Substitutions in a minibinder against a GyrI-like protein

Target, a GyrI-like domain-containing protein from Caldilineaceae: MTTETVQIVMLEPMRVASAWAFGPNPEEMAWQKLVAWAEAHGLLSTGHRIFGFNNPNPSAGSPNYGYEYWLTVDAGVVPDGDIRVIDVPGGRYAVLEADVTGDYGAKIPAAWQRLDSWVATSTHRHGAHQWLEEHTLDGVPFAFYYPITE

Starting minibinder, 75 residues: MSFSSSSSSSSSEELLEEVKELARRYADIMPGREEQLDMFYEEYKAGEIDVSEEEFQEILRMFSDYLEERLALKQ

Predicted starting complex, target first:
């Protein structure tokens, strides 16, 4: 059973491999880029975390949008090919775990709606840093990271 | 005599530079956006993104709107 309780989390700074795609299926396209690179480097294993987010967000009337994946990597990993390696700051987040299997199109927006409502009725304020979806190593979103300030 | 006409891509290049400036201002919160915009433009120029120039400019405005929103939260 997934938790329905919002947790306050401080993500530490991370070094990440970044895979990005733009088009009608950007999640699938970016995932394929990340996995191909990560398998070539032996990095799809326990101890590595995967995050994703829209960049840019979908808009009404356009079939095209963007998606970006981050895979955490060790300090010694260097860029190779189309994958960028960047050091990203962490930050404070309100985090909700949710089971979105079976209907991503309905359940992911519902998870964000619940989290947004929780933050709106709290003393926390919306932070300027990047919101995130954490994924399993199989690419399944399971936790949603809403950026907050103090 | 008349100057040679500019290609329509000159207005796209101007818009791209405006968005990259926002990305540079946002870089202390989230690095890498300027480089990503350059990659996006290179893919567009190579014909790898199936959009008109007008559609490409609208996508750049989507990036701009996002960055402006994030920068407003920073203050």
């Amino acid at each position: 059973m997934t938790t329905e309780t919002v947790q306050i989390v401080m993500l530490e700074p991370m070094r990440v491999a970044s895979a990005w795609a733009f088009g009608p299926n950007p999640e699938e396209m970016a995932w394929q880029k990340l996995v191909a690179w990560a398998e070539a480097h032996g990095l799809l294993s326990t101890g590595h975390r995967i995050f994703g987010f829209n960049n840019p967000n979908p808009s009404a009337g356009s079939p095209n949008y963007g998606y970006e994946y981050w895979l955490t990597v060790d300090a010694g990993v260097v860029p190779d090919g189309d994958i960028r390696v960047i050091d990203v700051p962490g930050g404070r987040y309100a985090v909700l775990e949710a089971d979105v299997t079976g209907d991503y199109g309905a359940k992911i927006p519902a998870a964000w709606q619940r989290l947004d409502s929780w933050v709106a009725t709290s003393t926390h304020r919306h932070g300027a840093h990047q919101w995130l979806e954490e994924h399993t190593l199989d690419g399944v979103p399971f936790a949603f990271y809403y950026p907050i300030t103090e | 005599m008349s100057f040679s006409s500019s290609s329509s891509s000159s207005s796209s290049e101007e818009l791209l530079e405006e968005v990259k400036e926002l990305a540079r201002r946002y870089a202390d919160i989230m690095p890498g956006r300027e480089e990503q915009l350059d990659m996006f433009y290179e893919e567009y120029k190579a014909g790898e993104i199936d959009v008109s120039e007008e559609e490409f400019q609208e996508i750049l405005r989507m990036f701009s709107d996002y960055l402006e929103e994030r920068l407003a939260l920073k203050q």

The site centres on the target's W20, F22, N55 and P56, which meet binder Q36 and F40 from helix 2 and I59, M62 and F63 from helix 3. Nearby are the target's charged E68 and R84. A target loop spanning H126 to W131 receives binder Y26, I29, R33, Y66, R70 and L73. All structures and binding effects described here are computed, not measured. Each mutant is compared with its parent, the best design so far.

R70->E, in helix 3, lowers predicted affinity. The arginine hydrogen-bonds to the backbone of target G127, A128 and H129, whereas glutamate bonds to target H126. The binder shifts, and its Y26 and I29 lose their hold on the same loop, which may explain the cost.

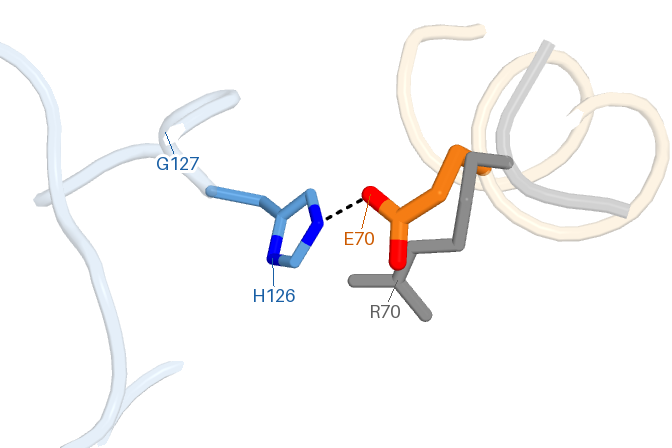
R70->E near target H126 and G127, with the old binder overlaid on the new pose, the old side chain gray, the new one orange and target residues blue. The close-ups each come from a single predicted structure, whose polar contacts are dashed; a bond that most other predictions lack is treated as absent in the text.

M39->Y, in helix 2, leaves predicted affinity about the same. Methionine lies against target R84, while tyrosine only grazes target D82, and binder R33 loses its hydrogen bond to target Q130. These contacts appear dispensable here, and the parent stands.

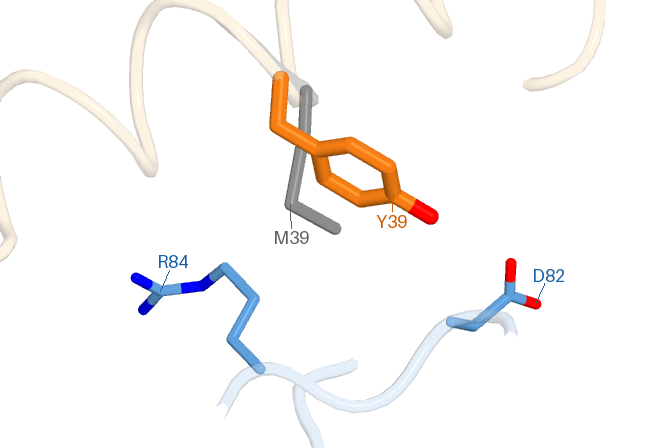
M39->Y with target D82 and R84.

With R70->V, predicted affinity is higher. Valine gives up arginine's hydrogen bonds to the target loop and just brushes target A128, and the bond from binder Y66 to target Q130 also goes. Lost contacts do not explain a gain. Possibly a small neutral group is easier to accommodate beside this loop than either arginine or glutamate. This mutant becomes the parent.

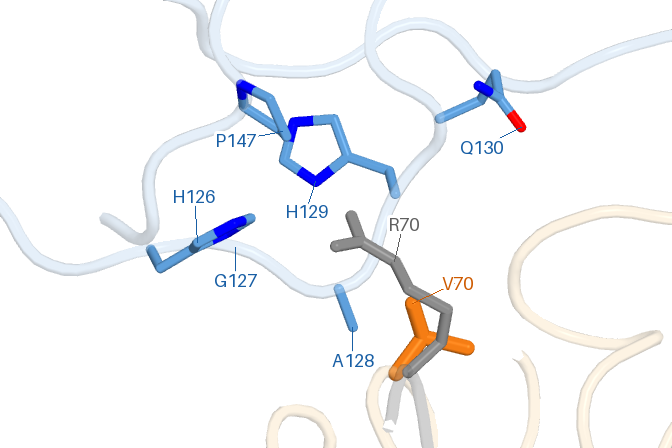
R70->V beside target H126 through Q130.

Q36->T, in helix 2, raises predicted affinity. Threonine keeps the packing against target W20 and the hydrogen bond to target E68, and exchanges a bond to target N55 for one to target R84. Binder M39 now reaches target W20 and binder P31 meets target V88, although binder Y26 and L73 let go of target A128. The shorter side chain may let helix 2 settle more closely on the target's strands. T36 is carried forward with V70.

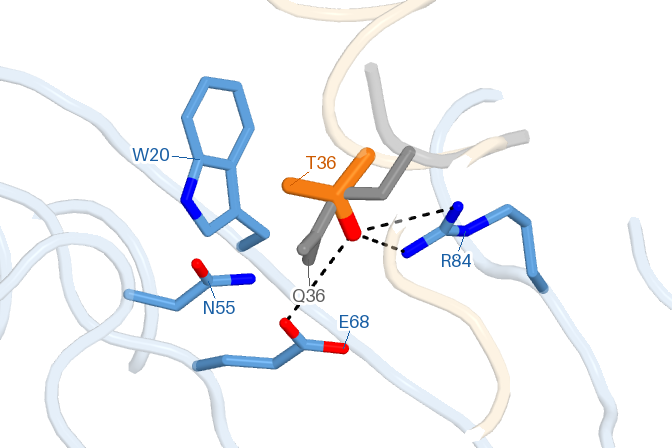
Q36->T among target W20, N55, E68 and R84.

Predicted affinity is much lower for Y66->Q, in helix 3. Either residue rests against target W131, but glutamine offers less surface than an aromatic ring, a likely source of the loss. Binder I29, M30 and P31 also lose contacts with target A128, H129 and V88, respectively, and new packing elsewhere does not appear to compensate. Y66 stays.

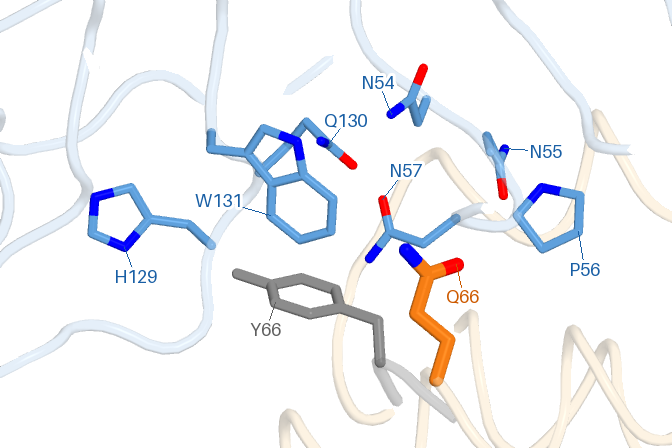
Y66->Q with target N55, P56, Q130 and W131.

E43->M, in helix 2, makes little difference to predicted affinity. Glutamate forms a salt bridge with target K33 but also sits near the like charge of target D82. Methionine removes attraction and repulsion together and leans on target W20, while binder T36 loses its bond to target E68. The effects may roughly cancel, and E43 is retained.

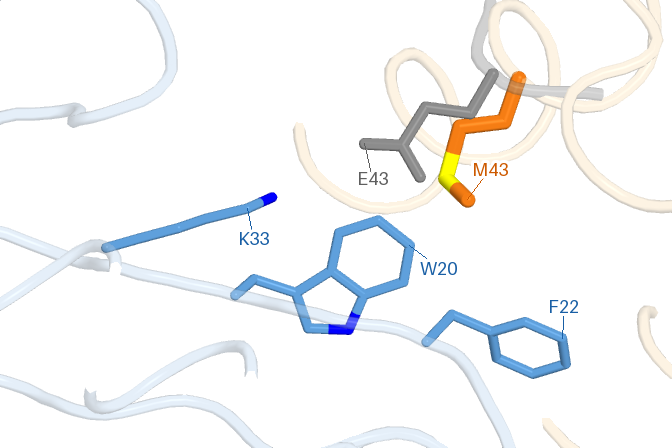
E43->M with target W20, F22 and K33.

P31->R, in the loop between helices 1 and 2, gives a much lower predicted affinity. Proline nestles against target V88 and P89, whereas arginine finds no lasting partner. The binder shifts, and the backbone of its G32 no longer bonds to target R84. Proline probably supplies both a compact nonpolar surface and a restrained loop shape, and it stays.

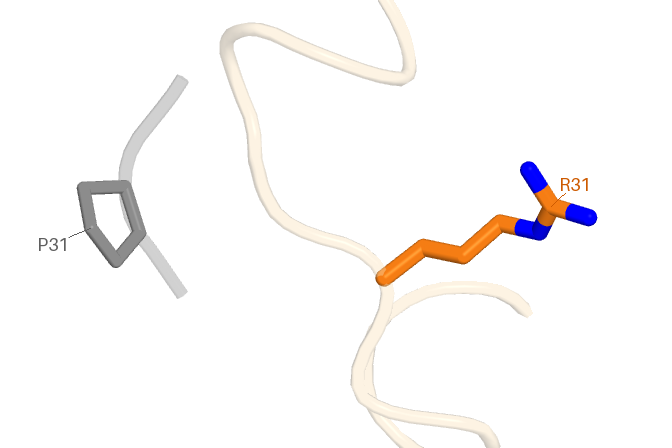
P31->R, with the old binder overlaid on the new pose.

M30->K, in the same loop, lowers predicted affinity. The parent's methionine lies against target H129 and Q130. Lysine makes no stable contact, and the binder adopts a different pose. A charged tip is costly to shield from water, which may make it a poor replacement here. M30 is kept.

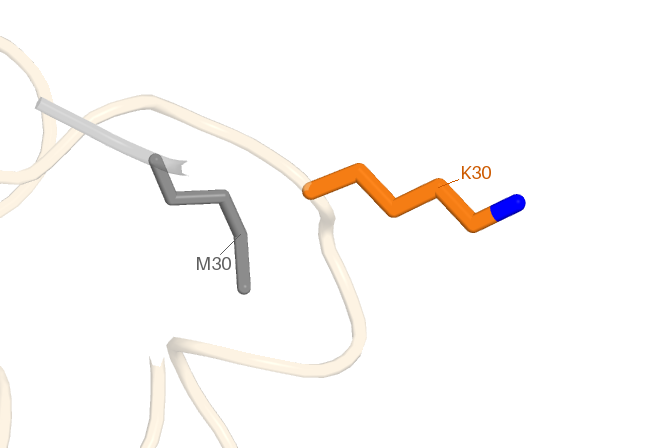
M30->K, with the old binder superimposed on the new pose.

For I29->L, in helix 1, predicted affinity is essentially unchanged. Leucine keeps the contact with target A128 and adds target H129, but neighbouring binder M30 loses that same histidine. Binder R33 also gains packing against target N55. This looks like a redistribution of similar contacts, and the parent keeps I29.

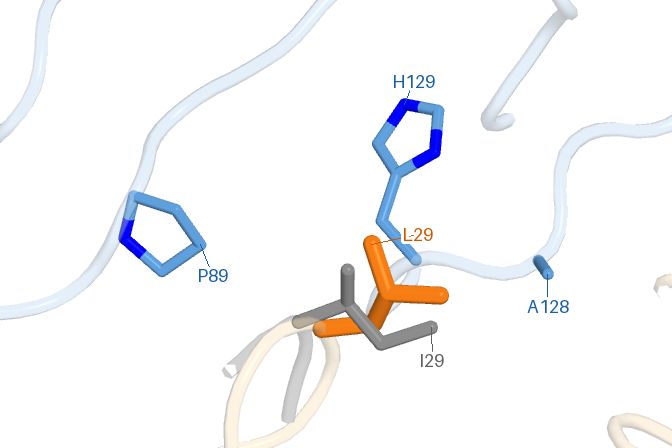
I29->L near target P89, A128 and H129.

T36->P sends predicted affinity far lower. Threonine touches target W20 and hydrogen-bonds to target E68 and R84, but the mutant cannot be placed reliably on the target, so its contacts are unknown. Proline lacks both the hydroxyl and the backbone NH, and may distort helix 2. T36 remains.

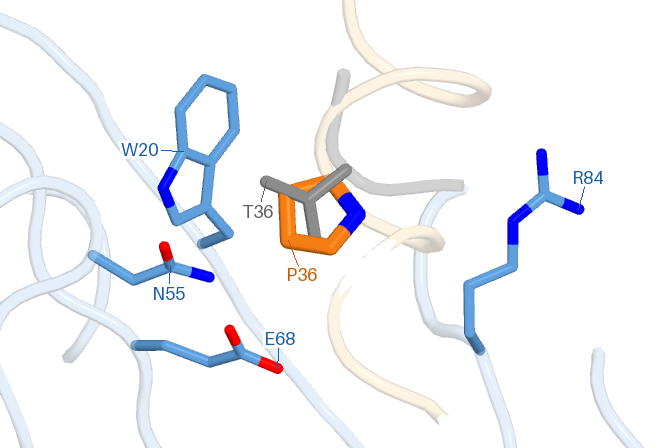
T36->P with target W20, N55, E68 and R84.

Predicted affinity is lower with M39->W. In this parent, methionine fits against target W20, D82 and R84, and tryptophan loses the arginine contact. Tyrosine also lost it in the starting design without a clear penalty, so that alone is a weak explanation. The larger, rigid indole may simply fit less well. M39 stays.

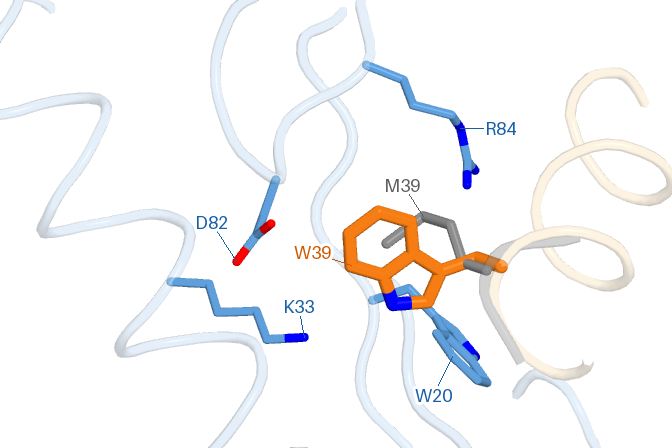
M39->W among target W20, K33, D82 and R84.

The double mutant R33->Q/I59->V has higher predicted affinity. In helix 2, glutamine preserves arginine's hydrogen bond to target N55 and drops the one to target Q130. In helix 3, valine keeps isoleucine's contact with target F22 and adds target P56. Binder Y26 regains its bond to the backbone of target A128 and binder M30 meets target W70, while some contacts go, including the bond from binder T36 to target E68. Smaller side chains may improve the overall seating, but neither substitution can be credited separately. Both enter the parent.

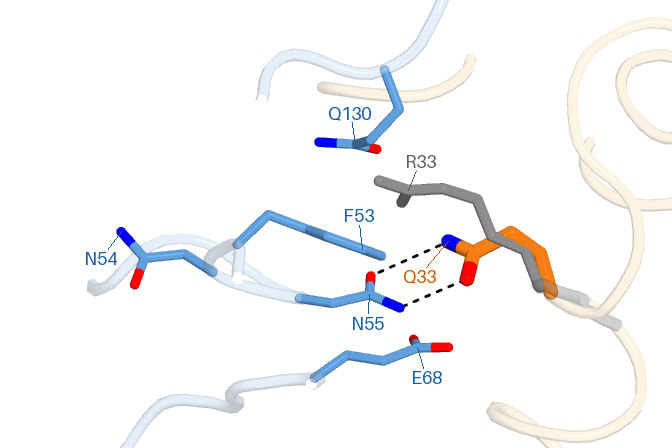
R33->Q with target F53, N55, E68 and Q130.

L73->A, near the end of helix 3, lowers predicted affinity. Leucine spans target H126 and A128, while alanine reaches only the latter. Along the same helix, binder V59, M62 and Y66 lose packing against target P56, N57 and W131, respectively, suggesting that leucine helps seat the whole helix. L73 is retained.

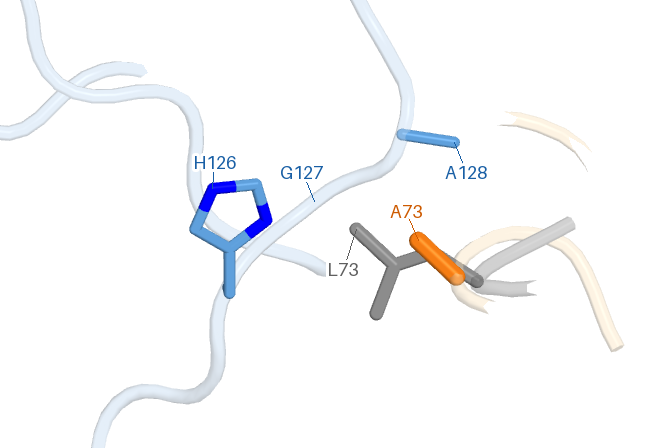
L73->A beside target H126, G127 and A128.

M1->S leaves predicted affinity about where it was. Neither residue at the binder's N terminus has a persistent contact with the target, which fits the lack of effect. The parent is unchanged.

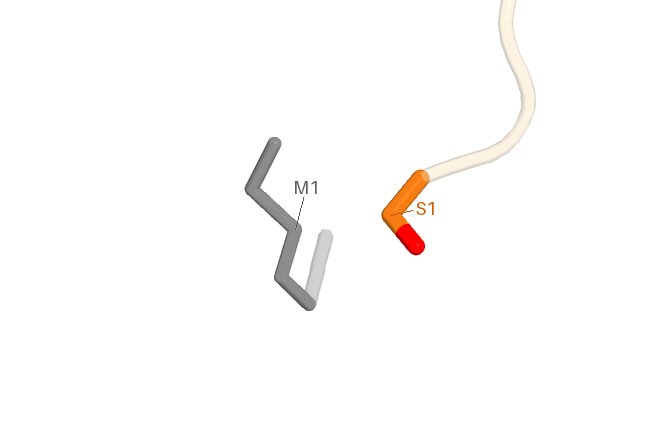
M1->S, with the old binder overlaid on the new pose.

For M39->R/Y66->Q, predicted affinity is lower. Arginine keeps methionine's contact with target W20, hydrogen-bonds to target S18 and forms a salt bridge with target E68, but lies close to the positive target R84. Glutamine still touches target W131 and trades tyrosine's bond to target Q130 for bonds to target N55 and N57. The pose shifts, bringing binder E35 and E42 into salt bridges with target R84 while binder Y26, I29 and M30 lose contacts. The added polar contacts apparently fail to cover the losses. Y66->Q was unfavorable alone in an earlier parent and may be responsible, but the effect of R39 is not isolated. Neither is kept.

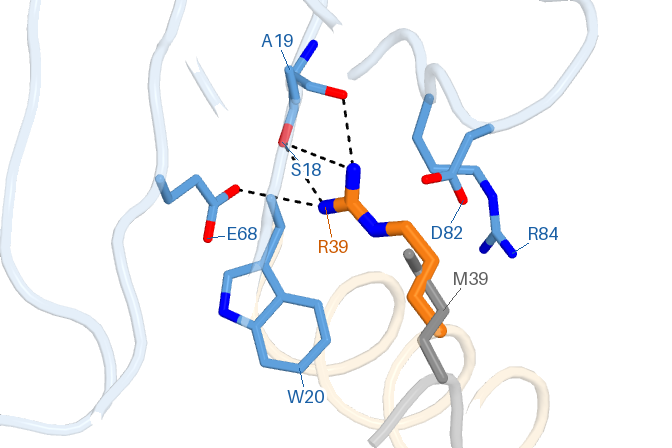
M39->R with target S18, W20, E68 and R84.

A72->K, in helix 3, has no appreciable effect on predicted affinity. Unlike the adjacent binder L73, this position does not steadily engage the target as either alanine or lysine. A72 stays.

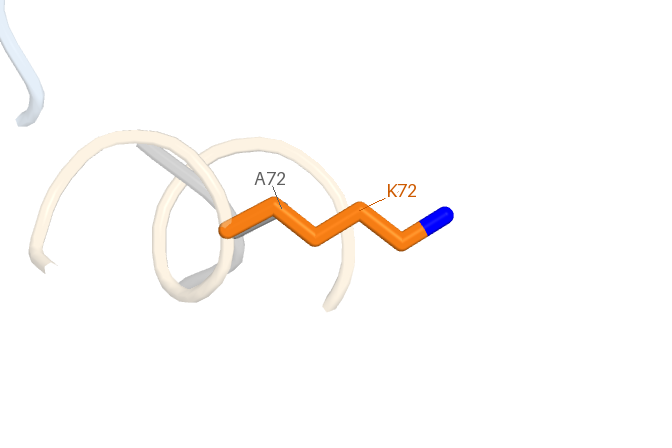
A close-up of A72->K.

Predicted affinity also holds level with K74->R. Lysine skims target A128 and arginine rests against it more fully, while binder M30 gains contact with target F53. The charge is conserved, and the extra packing seems to add little. The substitution is not carried forward.

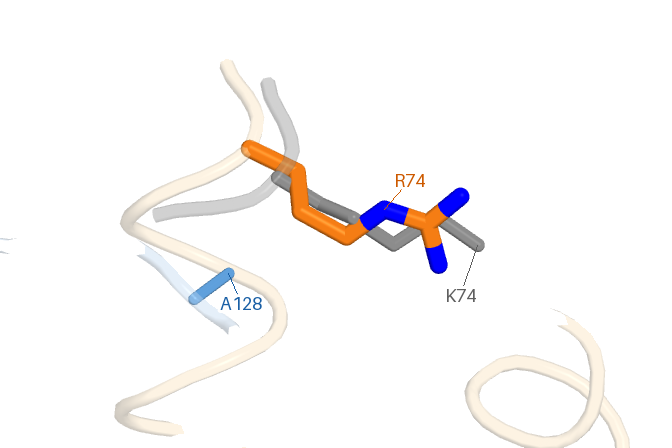
K74->R beside target A128.

The best design carries R33->Q/Q36->T/I59->V/R70->V. Its predicted affinity is far higher than that of the starting binder, and its interface is modelled with confidence.

Final sequence: MSFSSSSSSSSSEELLEEVKELARRYADIMPGQEETLDMFYEEYKAGEIDVSEEEFQEVLRMFSDYLEEVLALKQ

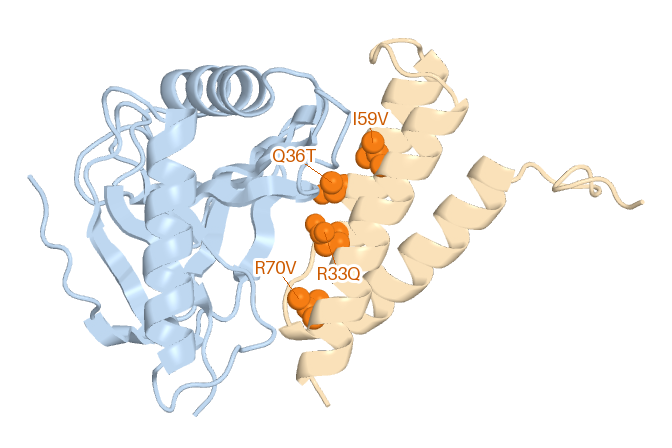
The whole final complex, with the target pale blue, the binder pale orange and the side chains that differ from the start as orange spheres.

The predictions favor a binder that covers target W20, F22 and P56 with nonpolar side chains, here M39, F40, I49, V59, M62 and F63. Of these, only positions 39 and 59 are varied, so the case for the others rests on modelled contacts. Alongside them, the favored polar residues are neutral and modest in size: threonine at binder position 36, bonding to target R84, and glutamine at 33, bonding to target N55, the latter supported only together with V59.

Along the target's H126 to W131 loop, the predictions favor an aromatic ring at binder position 66, leucine's reach at 73 and a small uncharged residue at 70, with binder Y26 and I29 also holding the loop. The binder's own loop does best with methionine at 30 and proline at 31. Binder positions 1, 29, 43, 72 and 74 tolerate the replacements tried without predicted gain. The changes to avoid, by these predictions, are positive charge at 30 or 31, proline at 36, tryptophan at 39, glutamine at 66, glutamate at 70 and truncation to alanine at 73.